# Side-chain replacements in a minibinder against carbon monoxide dehydrogenase subunit G

The target is carbon monoxide dehydrogenase subunit G from Bacillales.

Target sequence: MPNGEHFIDILVPIQDVWDFVSRLDKWAPLVPGYISHEILNDRQSTWTFVGDLGIMKKEISMKVDITNWKEPTEVVFDLTGLNENFIGGGFFKAEALSANLTRMTGCLDITAKGLKGPVANGLLKSYIPQTAKELTEAVAEKIAANKKVKA

Starting binder sequence: LRRHHHRHLSPETQREQDEILREYKRILREYKRRHGGNAMAMIMAFLVLVSYGDKLSEKYGGFDAEDMIYLAEEAFRELLQ

Every structure and every effect on binding described here is computed rather than measured.

## R34M/A39Y/M44L/E73W

The mutant R34M/A39Y/M44L/E73W is a poorer predicted binder than the starting design, which remains the baseline. In the binder's second helix, A39 originally sits against target Y127, Q130 and T131 and hydrogen-bonds through its backbone to target E134, while binder M44 meets target P32, F49 and I60. Binder R34 and E73 only graze the target. The mutant cannot be placed reliably on the target, so no new contacts explain the loss.

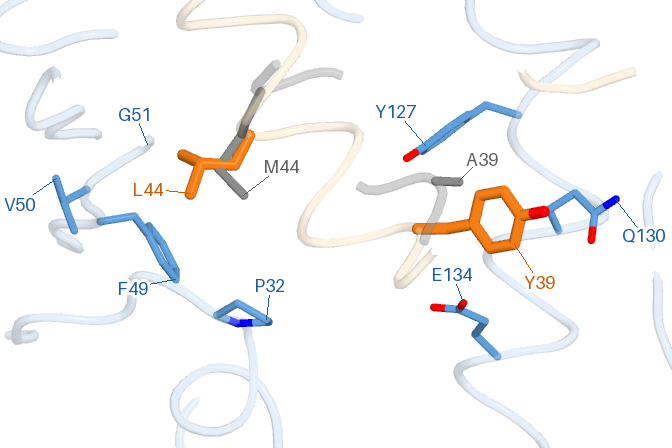
Binder M44L and A39Y are shown with target P32, F49, V50, G51, Y127, Q130 and E134, with old side chains gray, new ones orange and target residues blue. The close-ups each come from a single predicted structure, whose polar contacts are dashed; the description keeps to bonds found in a majority of the models.

## E73P

E73P alone gives a far poorer predicted binder. Binder E73, in the third helix, only brushes target L123, so there is little contact to lose, yet the mutant has no dependable docked position. Proline lacks the backbone NH that a helix uses for hydrogen bonding, making a distorted helix the likely cause.

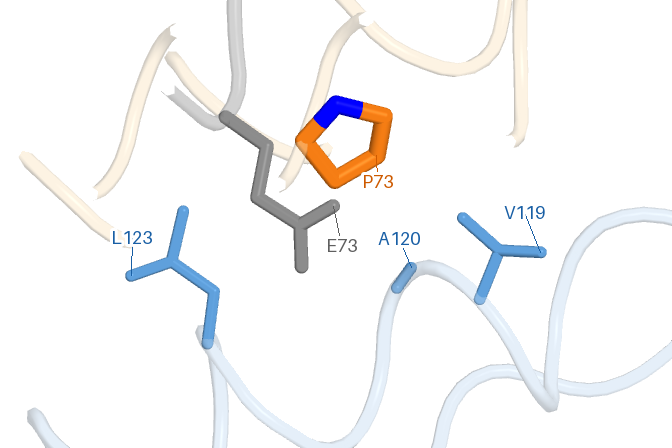
Binder E73P is shown with target V119, A120 and L123.

## A39L/S51L/E66Y/F76Q

With A39L/S51L/E66Y/F76Q, the design is a far poorer predicted binder, and its placement is uncertain. In the baseline, binder A39 and F76 both lean on target Y127, and F76 also covers target L123. Binder S51 is peripheral and E66 has no lasting contact. Trading an aromatic ring for polar glutamine plausibly weakens a hydrophobic patch, although the other replacements may share the blame.

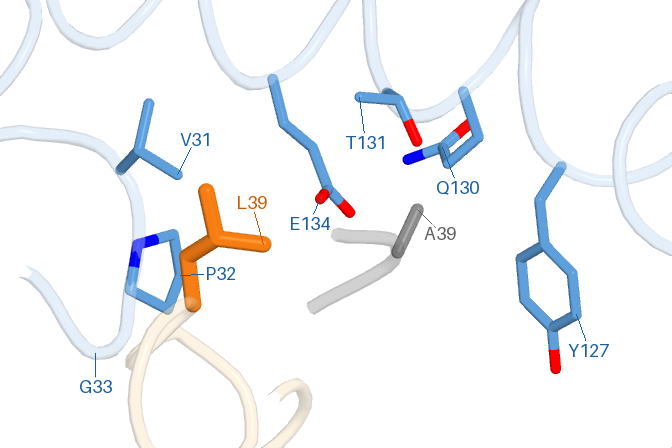
Binder A39L, with the mutant laid onto the baseline's pose, is shown with target V31, P32, G33, Y127, Q130, T131 and E134.

## L9R

The L9R mutant is about as good a predicted binder as the baseline and is not carried forward. Neither leucine nor arginine at this binder loop position keeps in contact with the target, which probably explains the indifference.

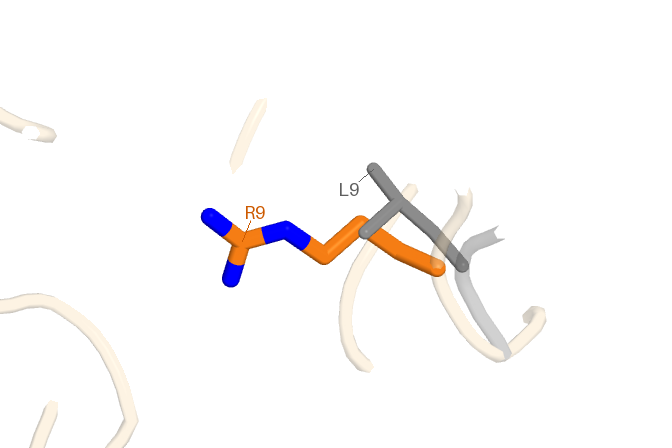
Binder L9R is shown with the old binder laid onto the new pose and no target residue near enough to draw.

## A39E/A41E/A45L/K55S

Combining A39E/A41E/A45L/K55S yields a much poorer predicted binder. All four lie in the binder's second helix, where A39 originally nestles by target Y127, Q130 and T131, and A41 rests on target P32. Binder A45 and K55 skim target L53 and M56, respectively. No trustworthy complex emerges, but the glutamates may bury charge, and the one at position 39 could repel target E134.

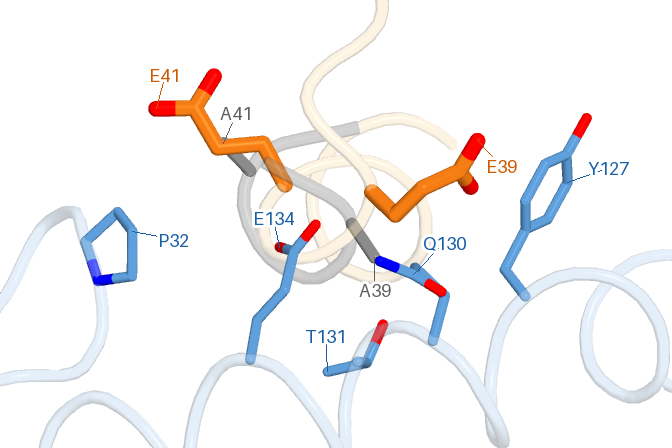
Binder A39E and A41E are shown with target P32, Y127, Q130, T131 and E134.

## M42V/F46L/V48E/E66V

M42V/F46L/V48E/E66V is a far poorer predicted binder, with no clear binding mode. In the baseline, binder V48 is tucked among target G51, L53, M56, K57 and K58. Binder F46 covers target A120 and L123, and binder M42 touches target Y127. Despite the nearby lysines, a glutamate at 48 may pay heavily for shedding water beside leucine and methionine. Losing the ring at 46 could also matter, and the effects cannot be separated.

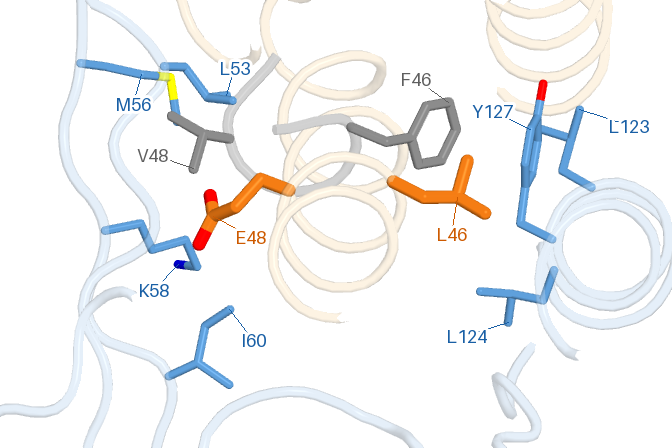
Binder V48E and F46L are shown with target L53, M56, K58, I60, L123, L124 and Y127.

## A39H

A39H leaves the design a comparable predicted binder, so alanine stays. Histidine keeps the contacts with target Y127 and Q130 and the backbone hydrogen bond to target E134. It adds a side-chain hydrogen bond to E134 but gives up packing on target T131. A larger residue can evidently fit here, with gains and losses that seem to cancel.

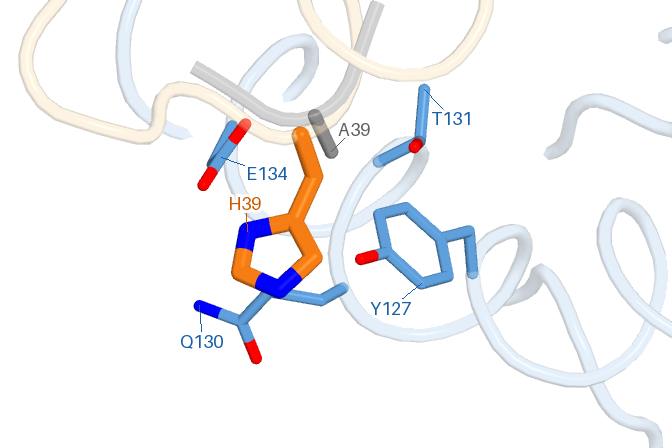
Binder A39H is shown with target Y127, Q130, T131 and E134.

## L80Y

The L80Y mutant is neither a better nor a poorer predicted binder and is set aside. Near the end of the third helix, binder L80 lies against target Y127; with tyrosine, a backbone hydrogen bond to that residue replaces the packing. The leucine contact therefore appears dispensable.

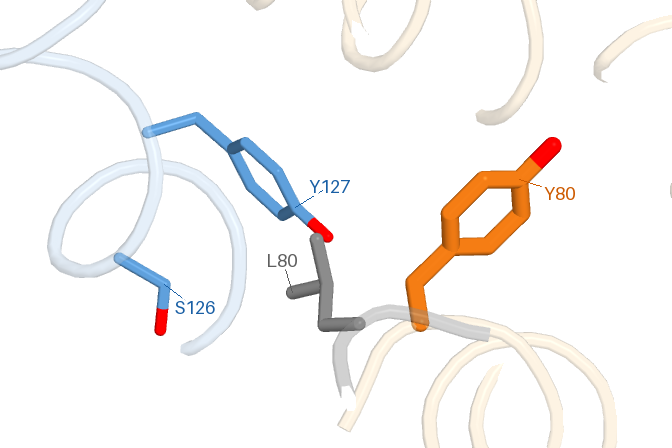
Binder L80Y is shown with target S126 and Y127.

## I27L/F46E/L49M/S51T

The replacements I27L/F46E/L49M/S51T make a much poorer predicted binder that cannot be docked with confidence. Originally, binder I27 and L49 both touch target L53, and binder F46 lies on target A120 and L123. Three of the changes are fairly conservative, whereas F46E offers a charge to a nonpolar surface. It is the leading suspect, though it is not tested alone.

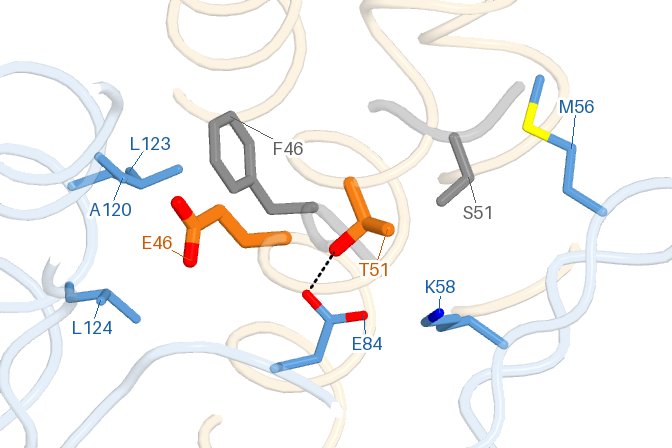
Binder F46E and S51T are shown with target M56, K58, E84, A120, L123 and L124.

## S51D

S51D produces a better predicted binder and becomes the baseline. Serine at this second-helix position hardly reaches target M56 and K58. Aspartate presses against target K58 and forms salt bridges with both it and target K116. It also approaches the negatively charged target E84, but attraction to the lysines apparently outweighs that repulsion. Elsewhere, binder I69 and E73 pick up contacts with target L115 and L123, respectively.

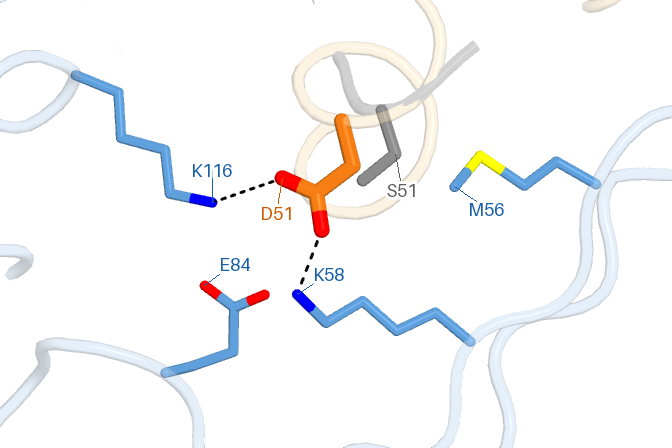
Binder S51D is shown with target M56, K58, E84 and K116.

## E30D/M40F/L47I/L80R

Adding E30D/M40F/L47I/L80R gives a better predicted binder than the S51D baseline, and all four are carried forward. Where binder M40 touches target P32, T131 and L135, phenylalanine meets target V31, P32, F49 and T131, with a backbone hydrogen bond to the last. Its ring plausibly suits this largely hydrophobic pocket.

Binder I47 keeps leucine's contact with target I60 and adds target E84 and F86. Binder R80 exchanges packing on target Y127 for a hydrogen bond to target S126, while position 30 stays out of the interface. The gain belongs to the group, and comes even though binder D51 loses its bridge to target K116.

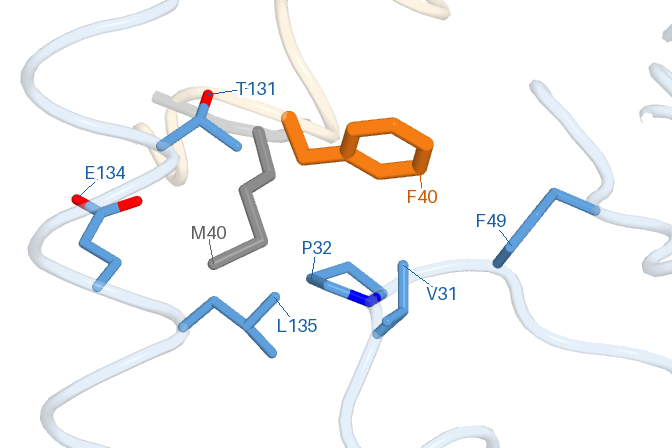
Binder M40F is shown with target V31, P32, F49, T131, E134 and L135.

## Q17E/N38S/M44L/I69A

The mutant Q17E/N38S/M44L/I69A is a better predicted binder and takes over as the baseline. Binder M44, which by now lies on target V50, G51 and I60, gives way to a leucine against the ring of target F49. Binder S38 loses asparagine's hydrogen bond to target E134, and binder A69 keeps target K116 but loses target V119. Position 17 has no lasting contact.

Meanwhile, binder D54 gains a salt bridge to target K116. That bridge and the repacking at 44 may compensate for the losses, but the contacts do not clearly explain the gain.

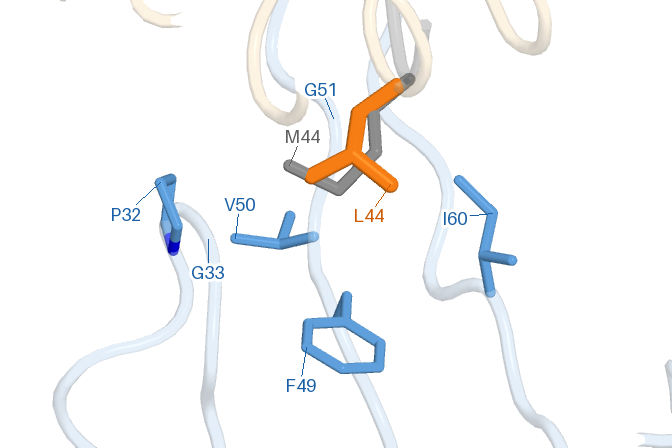
Binder M44L is shown with target P32, G33, F49, V50, G51 and I60.

## Y31F/H35R/A39Y/A45M

Against this baseline, Y31F/H35R/A39Y/A45M is a far poorer predicted binder. In the first helix, binder Y31 rests on target D52 and L53, whereas phenylalanine only grazes D52. Binder H35 hydrogen-bonds to the backbone of target D52, whereas arginine finds no steady partner.

Binder Y39 retains alanine's contacts, and binder M45 settles onto target L53. A loosened hold on the target loop around D52 may explain the drop, although binder R34 gains a salt bridge there. Strain from the bulkier residues at 39 and 45 is also possible.

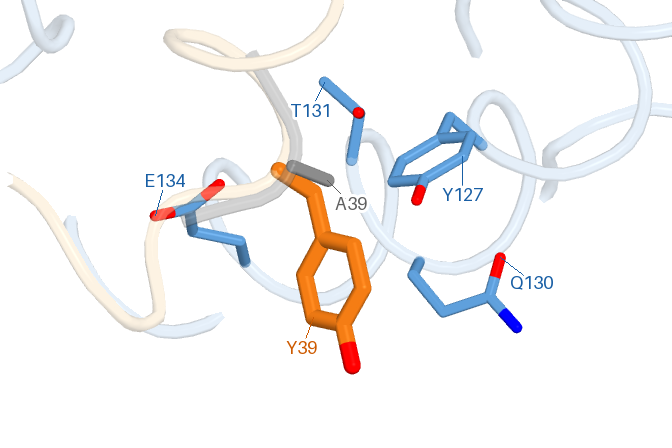
Binder A39Y is shown with target Y127, Q130, T131 and E134.

## I27L/S38F/A39G/A69M

I27L/S38F/A39G/A69M results in a poorer predicted binder. Binder G39 keeps the backbone hydrogen bond to target E134 but, lacking a methyl group, no longer fits against target Y127, Q130 and T131. Glycine also tends to destabilize helices. Binder L27 keeps target I55 and loses target L53. These losses seem to outweigh the added packing of binder F38 on target P32 and E134, and of binder M69 on target V119.

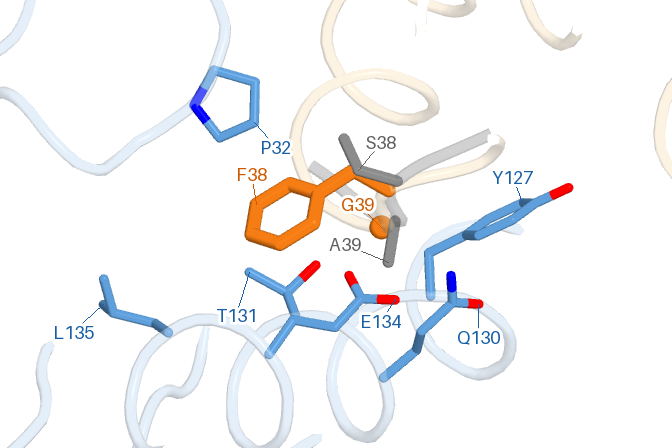
Binder A39G and S38F are shown with target P32, Y127, Q130, T131, E134 and L135.

## M42Q

With M42Q, the design is an essentially equivalent predicted binder, and the baseline keeps methionine. Both side chains reach from the second helix to target Y127. Glutamine has a similar length and flexibility, which may matter more here than being nonpolar.

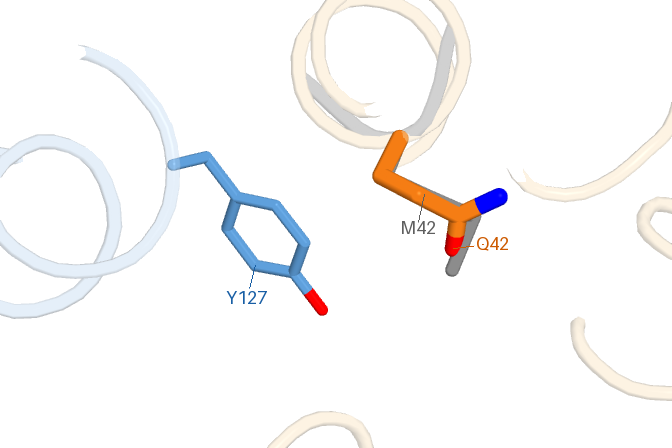
Binder M42Q is shown with target Y127.

## M42V

The M42V mutant is a poorer predicted binder and is dropped. Valine still touches target Y127, so that contact does not explain the difference. Being short and branched at the beta carbon, it may cover the ring less well, or suit the helix less, than methionine or glutamine.

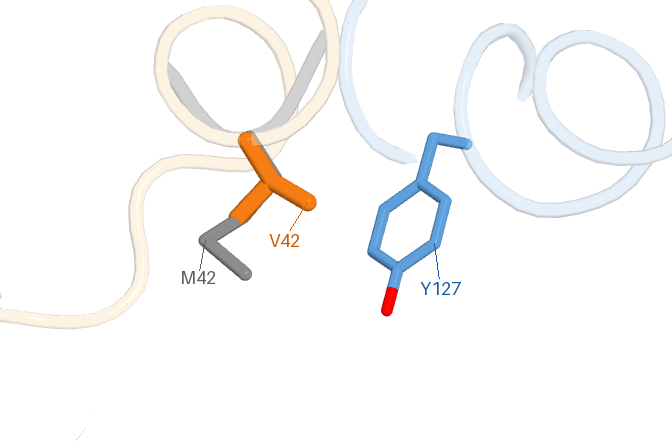
Binder M42V is shown with target Y127.

## The resulting design

The best design overall carries Q17E/E30D/N38S/M40F/M44L/L47I/S51D/I69A/L80R and is a far better predicted binder than the start, with a confidently modelled interface.

Final binder sequence: LRRHHHRHLSPETQREEDEILREYKRILRDYKRRHGGSAFAMILAFIVLVDYGDKLSEKYGGFDAEDMAYLAEEAFRELRQ

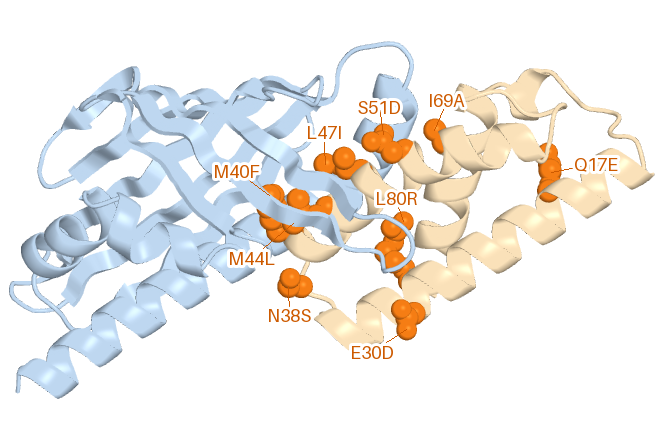
The whole final complex is shown with the target pale blue, the binder pale orange and side chains that differ from the start as orange spheres.

## What this target wants from a binder

The predictions favor a hydrophobic face on the binder's second helix. Binder F40 and L44 meet target F49, binder I43 and F46 lie along the target helix from A120 to I128, and binder I47 meets target I60. Binder V48 and L49 engage target L53. Alanine or histidine serves at binder position 39, and a long, flexible methionine or glutamine does better than valine at 42.

Around this core, they favor acidic residues facing lysines: binder D51 with target K58, and binder D54 with target K116. S51D is the only gain traced to a single replacement. The flanking helices add support, with binder I27, Y31, R34 and H35 holding the target loop from D52 to I55. Aromatic binder F76 covers target L123 and Y127, and binder R80 hydrogen-bonds to target S126.

The predictions clearly disfavor proline at binder position 73. Less certainly, because these changes come in groups, they argue against glutamate at 39, 41, 46 or 48, a polar residue at 76, glycine, leucine or tyrosine at 39, and replacing binder Y31 and H35 together.